# Designing a minibinder for the VWFA domain of MJ0811

A tryptophan sits on a helix of the VWFA domain of MJ0811, an uncharacterized protein from Methanocaldococcus jannaschii. The surface around it is the target for a 76-residue minibinder. Every structure and binding outcome here is computed, and none comes from an experiment.

Target sequence: PIIILLDHSGSMYGDREIWGKAVALSIIEIAKRENRDIYYIAFDDGVRFEKKINPKTITFDEIIEIASLYFGGGTNFIMPLNRAMSIIKEHETFKNADILLITDGYAEVNDVFLKEFDKFKNEYNAKLISVFVETFPTETLKAISDEVIKVYDLADEEARKIYKSIS

Starting binder: SDEAKLRFLVYYHMARAVDIIPEDEESGGLPEEDKDDIMDAMRDFYYSDADEDDIVEMLRALLEFEAIYEEVRRRQ

That tryptophan is the target's Trp19, and Phe8 and Tyr12 of the binder's first helix lie against it. The binder's second helix gathers around the target's Phe60. Each new design adds mutations to the working design, the best binder so far, and is compared with it.

## Tyr11 to His, Arg16 to Gly

What is the predicted outcome of Tyr11 to His with Arg16 to Gly? A large reduction in binding, so the starting binder stays.

Tyr11 lies against the target's Ala22, Leu25, Ser26 and Glu29, hydrogen bonding to the last, while Arg16 only grazes target Ile18. The mutant has no reliable placement. Glycine may loosen the first helix, but its effect cannot be separated from histidine's.

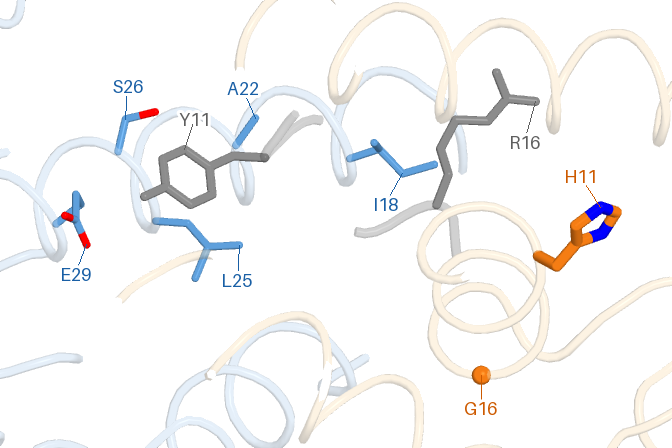
Tyr11 to His and Arg16 to Gly, overlaid on the earlier pose near Ile18, Ala22 and Glu29, with old side chains gray, new ones orange and target residues blue. Dashes in these pictures mark polar contacts in a single prediction; the text follows the consensus of the predictions, so the two can differ.

## Tyr11 to Phe, Arg16 to Lys

Do Tyr11 to Phe and Arg16 to Lys do anything to binding? Not really: the prediction is about the same, and neither is kept.

Phe11 still meets the target's Leu25, Ser26 and Glu29, but loses Ala22 and the hydrogen bond. Lys16 rests on target Ile18, and binder Ser1 gains a hydrogen bond to target Arg160. The tyrosine hydroxyl seems dispensable in this combination.

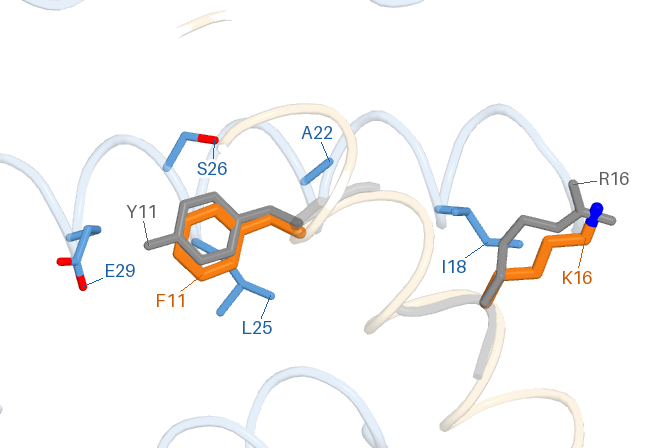
Tyr11 to Phe and Arg16 to Lys beside target Ile18, Leu25, Ser26 and Glu29.

## Pro22 to Gln, Glu26 to Ile, Tyr46 to His

If the binder carried Pro22 to Gln, Glu26 to Ile and Tyr46 to His, would it bind more strongly? No, it is predicted to weaken, and the mutations are dropped.

Unlike proline, Gln22 reaches the target's Ser68 and Tyr70, while binder position 26 stays clear of the interface. But the binder shifts: His46 loses tyrosine's contacts with target Thr59, Phe60 and Ile63, and binder Tyr47 leaves Phe60. Those losses may outweigh new contacts with target Tyr163.

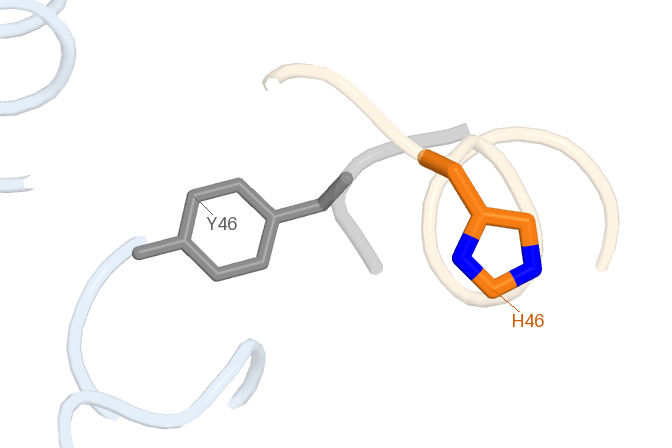
Tyr46 to His, with the old binder overlaid on the new pose and no target residue near enough to draw.

## Phe8 to Leu, Ala15 to Glu, Asp19 to Asn

What would you anticipate from Phe8 to Leu, Ala15 to Glu and Asp19 to Asn? A steep decline in predicted binding, so none is kept.

Leu8 retains the target's Trp19, Ala22, Val23 and Leu154 but loses Ala159. Glu15 forms a salt bridge with target Lys21, which alanine only brushed, and Asn19 preserves the hydrogen bond to target Tyr70. The binder shifts, however, weakening its hold on target Ser68 and Thr59. Added polar contacts may not make up for a poorer fit.

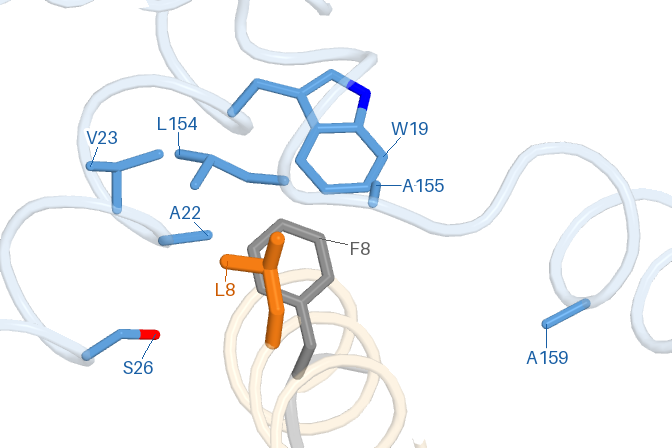
Phe8 to Leu among target Trp19, Ala22, Val23, Leu154 and Ala159.

## Ala4 to His, Arg43 to Leu

What would you expect Ala4 to His and Arg43 to Leu to do? Probably weaken binding greatly, by the prediction, so both are discarded.

Ala4 has no lasting target contact, but Arg43, on the second helix, touches target Phe60 and pairs with Asp61. Leucine cannot form that salt bridge. This may matter, though the mutant's placement is too uncertain to tell.

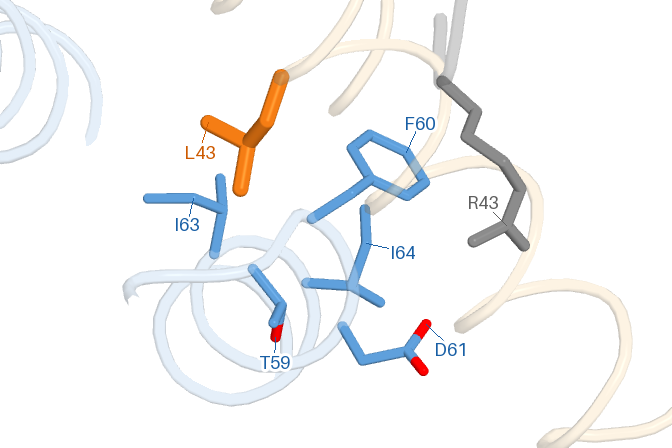
Arg43 to Leu, overlaid on the earlier pose near target Phe60 and Asp61.

## Leu9 to Ala, Tyr11 to Ser, Tyr46 to His

What is the predicted outcome of Leu9 to Ala, Tyr11 to Ser and Tyr46 to His? An improvement, and this becomes the working design.

Ala9 gives up leucine's contact with target Leu154. Ser11 sits against target Ala22 and Ser26, hydrogen bonding to Ser26 instead of Glu29, which now forms a salt bridge with binder Arg7. His46 keeps tyrosine's partners and adds hydrogen bonds involving target Lys32 and the Ile58 backbone.

Smaller side chains may let the helices settle more snugly, but no single mutation can claim the gain. His46 made no steady contact earlier, so its fit appears to depend on its companions.

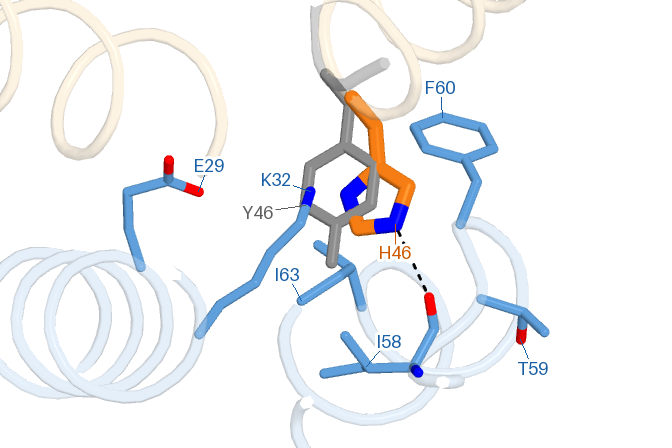
Tyr46 to His beside target Lys32, Ile58, Thr59, Phe60 and Ile63.

## Lys5 to Arg, Ser11 to Leu, Ile38 to Ala

Do Lys5 to Arg, Ser11 to Leu and Ile38 to Ala affect binding? Yes, they are predicted to weaken it sharply, and are left behind.

Lys5 touches target Asp156, and Ile38 has no steady target partner. Leucine cannot reproduce Ser11's hydrogen bond to target Ser26, and trimming Ile38 could disturb the binder's own packing. With no dependable pose, both explanations remain guesses.

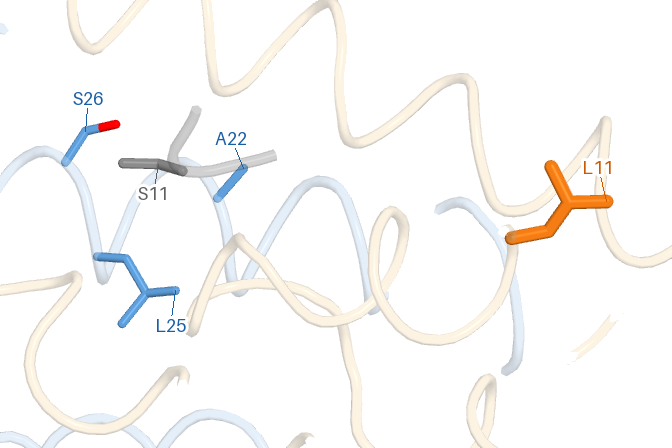
Ser11 to Leu, overlaid on the earlier pose near target Ala22, Leu25 and Ser26.

## Lys5 to Arg, Pro22 to Gln

Would Lys5 to Arg with Pro22 to Gln strengthen binding? No, the modelled binding weakens, and the working design stands.

Arg5 touches target Asp156 as lysine does. Gln22 again adds contacts with target Ser68 and Tyr70, including a hydrogen bond to the Ser68 backbone. However, binder His46 loses its hydrogen bonds to target Lys32 and Ile58, a plausible source of the decline.

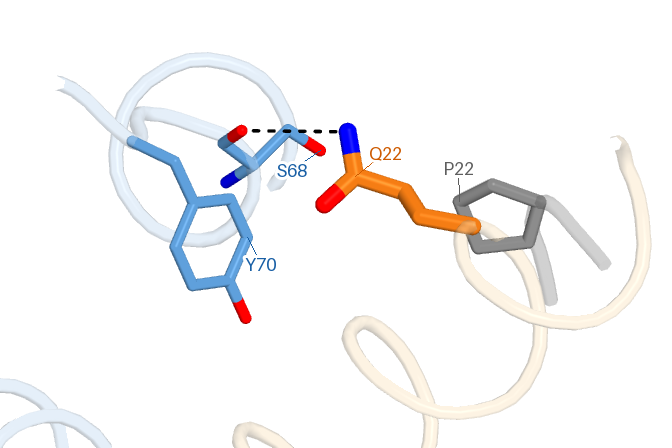
Pro22 to Gln beside target Ser68 and Tyr70.

## Lys5 to Arg, Asp36 to Arg

If you tried Lys5 to Arg with Asp36 to Arg, what would you anticipate? A large computed decline, so neither is retained.

Position 5 still meets target Asp156, and position 36, on the second helix, has no steady target contact before or after. The contacts do not explain this result.

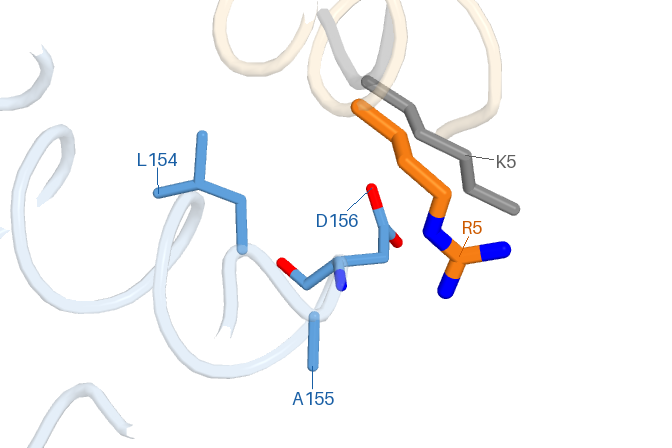
Lys5 to Arg near target Leu154, Ala155 and Asp156.

## Tyr12 to Arg, Met42 to Leu

What might Tyr12 to Arg and Met42 to Leu do to binding? Probably weaken it severely, according to the prediction, and both are dropped.

Tyr12 covers the target's Ile18, Trp19, Ala22 and Leu154, while Met42 leans on target Phe60. No trustworthy pose emerges for the mutant. A charged side chain seems a poor match for Tyr12's nonpolar patch, though Leu42 may contribute.

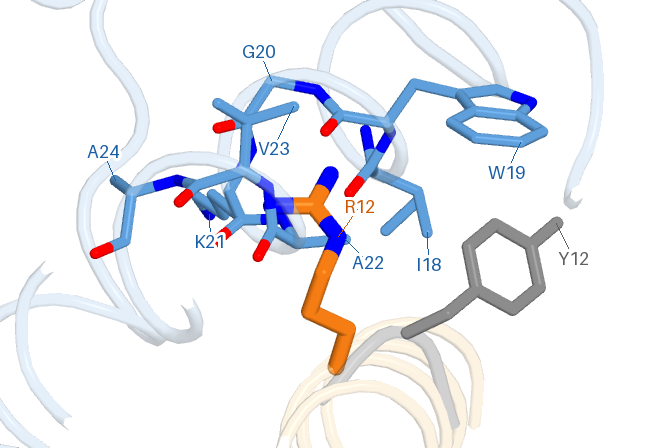
Tyr12 to Arg, overlaid on the earlier pose near target Ile18, Trp19 and Ala22.

## Ala4 to Glu, Tyr12 to Lys

What is the outcome of Ala4 to Glu with Tyr12 to Lys? A large reduction in predicted binding, leaving the working design unchanged.

Again the binder cannot be placed reliably. Lysine removes the ring that lay against target Trp19. Ala4 just brushes target Asp156, so glutamate there might also bring like charges together.

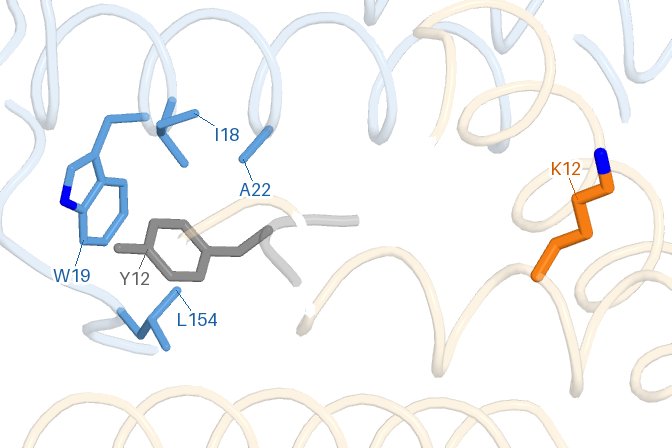
Tyr12 to Lys, overlaid on the earlier pose near target Ile18, Trp19, Ala22 and Leu154.

## Lys5 to Arg, Arg16 to Ser

Do Lys5 to Arg and Arg16 to Ser change binding at all? Yes, the prediction is much weaker, and neither goes forward.

The original residues touch target Asp156 and, faintly, Ile18, while the mutant's position is uncertain. Serine, like glycine, favors helices less than arginine or lysine, which would fit the results at position 16. Yet every design with Arg5 has also declined.

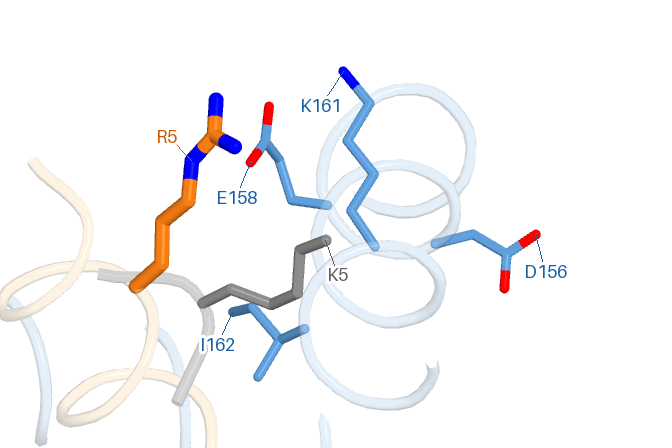
Lys5 to Arg near target Asp156, Glu158, Lys161 and Ile162.

## Asp19 to Gln, Ile38 to Ala, Phe45 to Tyr

With Asp19 to Gln, Ile38 to Ala and Phe45 to Tyr, would binding get stronger? No, it is expected to weaken, so the set is discarded.

Gln19 keeps aspartate's contact with target Ile18 but loses the hydrogen bond to Tyr70, and binder Tyr47 leaves target Thr59. Positions 38 and 45 make no steady target contact either way. The lost bond may contribute, although the earlier Asn19 design kept it and still declined.

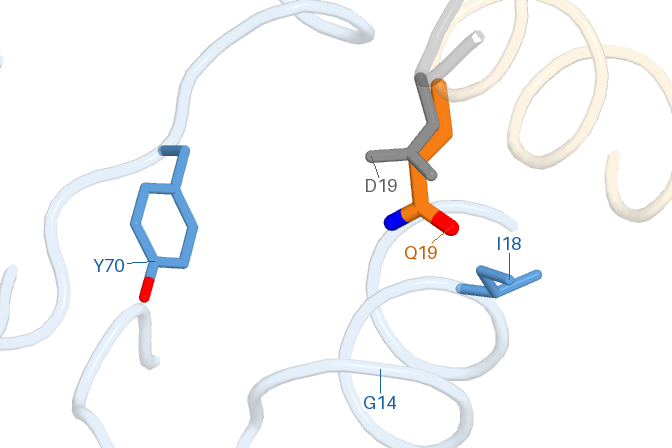
Asp19 to Gln near target Gly14, Ile18 and Tyr70.

## Tyr12 to Leu, Asp19 to Ser

What would you anticipate from Tyr12 to Leu with Asp19 to Ser? A sharp predicted decline, and the working design remains.

The mutant has no convincing placement. Leucine is nonpolar but lacks tyrosine's broad face for the patch around target Trp19, and serine may be too short to reach target Tyr70 as Asp19 does.

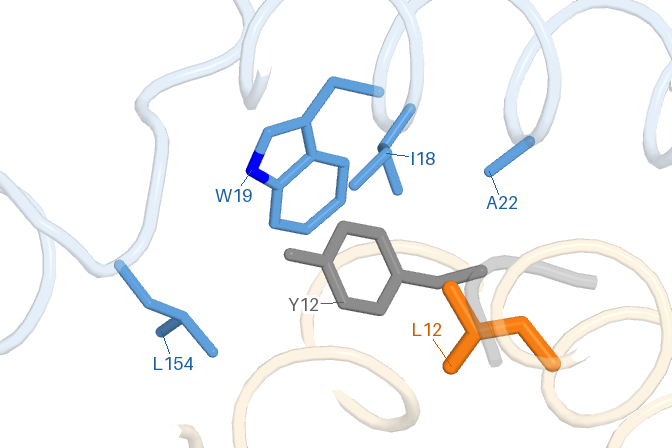
Tyr12 to Leu, overlaid on the earlier pose near target Ile18, Trp19, Ala22 and Leu154.

## Pro22 to Gln, Phe45 to Tyr

What would you expect of Pro22 to Gln with Phe45 to Tyr? Probably stronger binding: the prediction improves, and both join the working design.

Where proline had no steady contact, Gln22 hydrogen bonds to the target's Ser68 backbone and rests against Ser68 and Tyr70. Tyr45 newly grazes target Glu29. Both mutations appeared in weaker designs, but here binder His46 and Asp19 keep their hydrogen bonds, which may let glutamine's contacts count as a net gain.

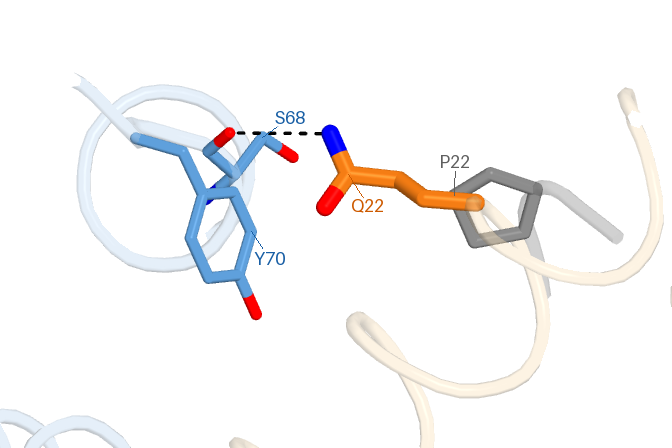
Pro22 to Gln next to target Ser68 and Tyr70.

## Phe8 to Asp, Tyr12 to Ile, Tyr47 to Asn

What is the predicted outcome of Phe8 to Asp, Tyr12 to Ile and Tyr47 to Asn? A large reduction, so none is adopted.

Asp8 hydrogen bonds to target Ser26 but gives up phenylalanine's nonpolar contacts around Trp19. Ile12 loses target Ile18 while gaining Leu154, and Asn47 abandons target Thr59 and Phe60. Removing aromatic rings from both helices probably leaves too much nonpolar surface uncovered.

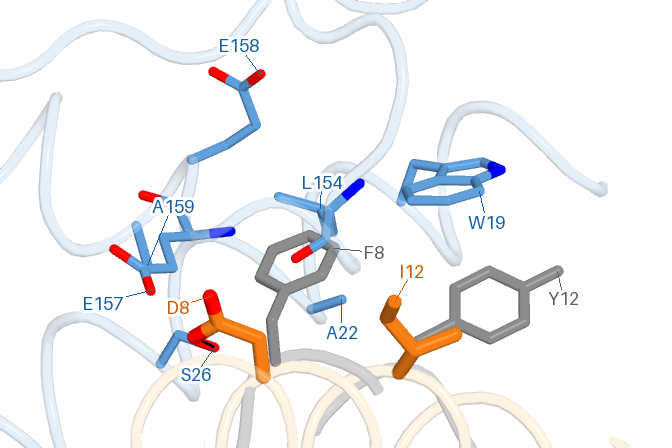
Phe8 to Asp and Tyr12 to Ile near target Trp19, Ala22, Ser26 and Leu154.

## Ser1 to His, Tyr12 to Ile, Gln22 to Ile

Do Ser1 to His, Tyr12 to Ile and Gln22 to Ile do anything to binding? Yes, they greatly weaken it in the prediction, and are set aside.

His1 loses serine's faint touch on target Arg160. Ile12 keeps target Trp19 and Ala22 but again misses Ile18. Ile22 still meets target Ser68, without the hydrogen bond or the Tyr70 contact. The first helix seems to lose its grip in several places.

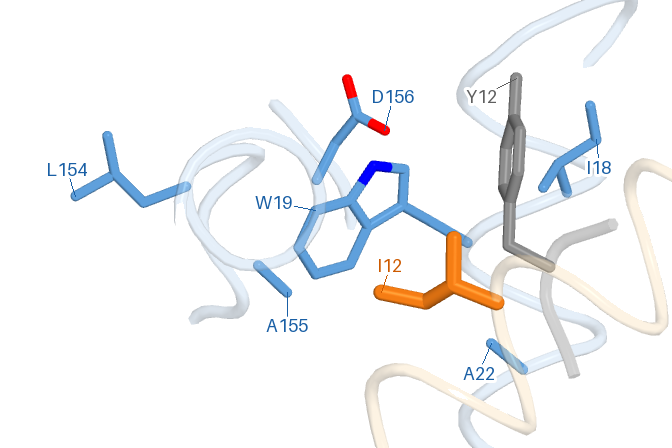
Tyr12 to Ile beside target Ile18, Trp19 and Ala22.

## Arg7 to Asn, Val18 to Trp, Gln22 to Glu

If the binder carried Arg7 to Asn, Val18 to Trp and Gln22 to Glu, would it bind more strongly? No, predicted binding falls steeply, and the working design stays.

Asn7 removes a like-charge encounter with target Arg33, but also the salt bridge to Glu29. Trp18 trades valine's target Ser68 contact for Leu25, Phe60, Ile63 and Ile64, keeping Ala67. Glu22, whose charged side chain cannot donate a hydrogen bond, only skims Ser68. The extra packing, and a new salt bridge from binder Glu3 to target Arg33, apparently fail to compensate.

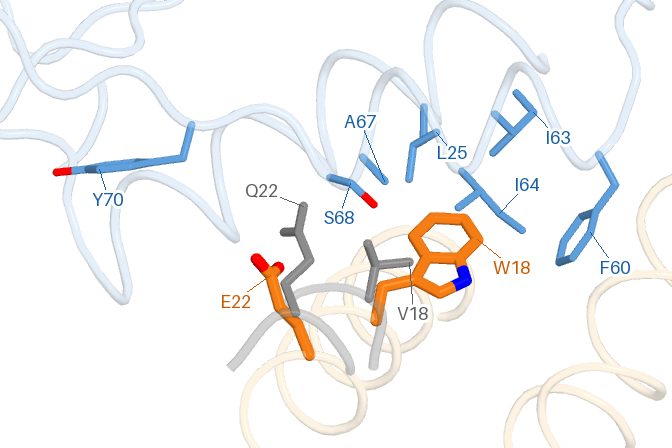
Val18 to Trp and Gln22 to Glu near target Leu25, Phe60, Ile64, Ala67 and Ser68.

## The resulting design

The best design overall carries Leu9 to Ala, Tyr11 to Ser, Pro22 to Gln, Phe45 to Tyr and Tyr46 to His. It is predicted to bind better than the starting binder, with a confidently modelled interface.

Final binder: SDEAKLRFAVSYHMARAVDIIQEDEESGGLPEEDKDDIMDAMRDYHYSDADEDDIVEMLRALLEFEAIYEEVRRRQ

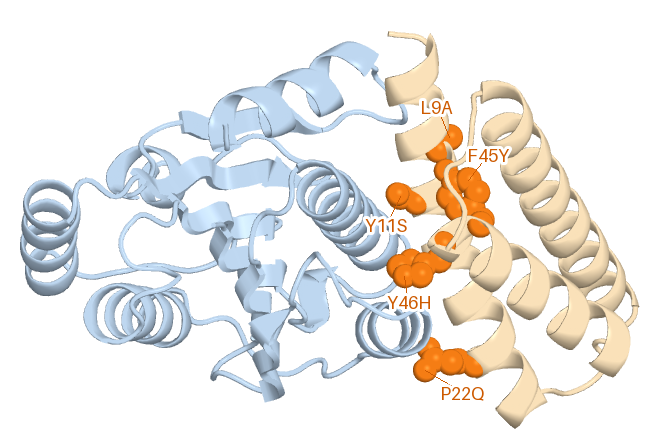
The whole final complex, with the target pale blue, the binder pale orange and side chains that differ from the start as orange spheres.

## What this target wants

The predictions favor aromatic rings at binder positions 8 and 12, covering the nonpolar patch around target Trp19. Every design replacing either does much worse, though other mutations always come along. Nearby, they favor a small polar Ser11 facing target Ser26, and Arg7 paired with target Glu29.

Farther along the first helix, the favored design has a compact Val18 against target Ala67 and Ser68, with Asp19 and Gln22 hydrogen bonding to target Tyr70 and the Ser68 backbone. On the second helix, Met39, Met42, Arg43 and Tyr47 surround target Phe60 with long or aromatic side chains, while His46 adds hydrogen bonds at target Lys32 and Ile58.

The predictions argue against charged or aliphatic replacements for the two rings and, more tentatively, against arginine at binder position 5 and glycine or serine at 16. They favor new contacts mainly when the existing ones on both helices survive.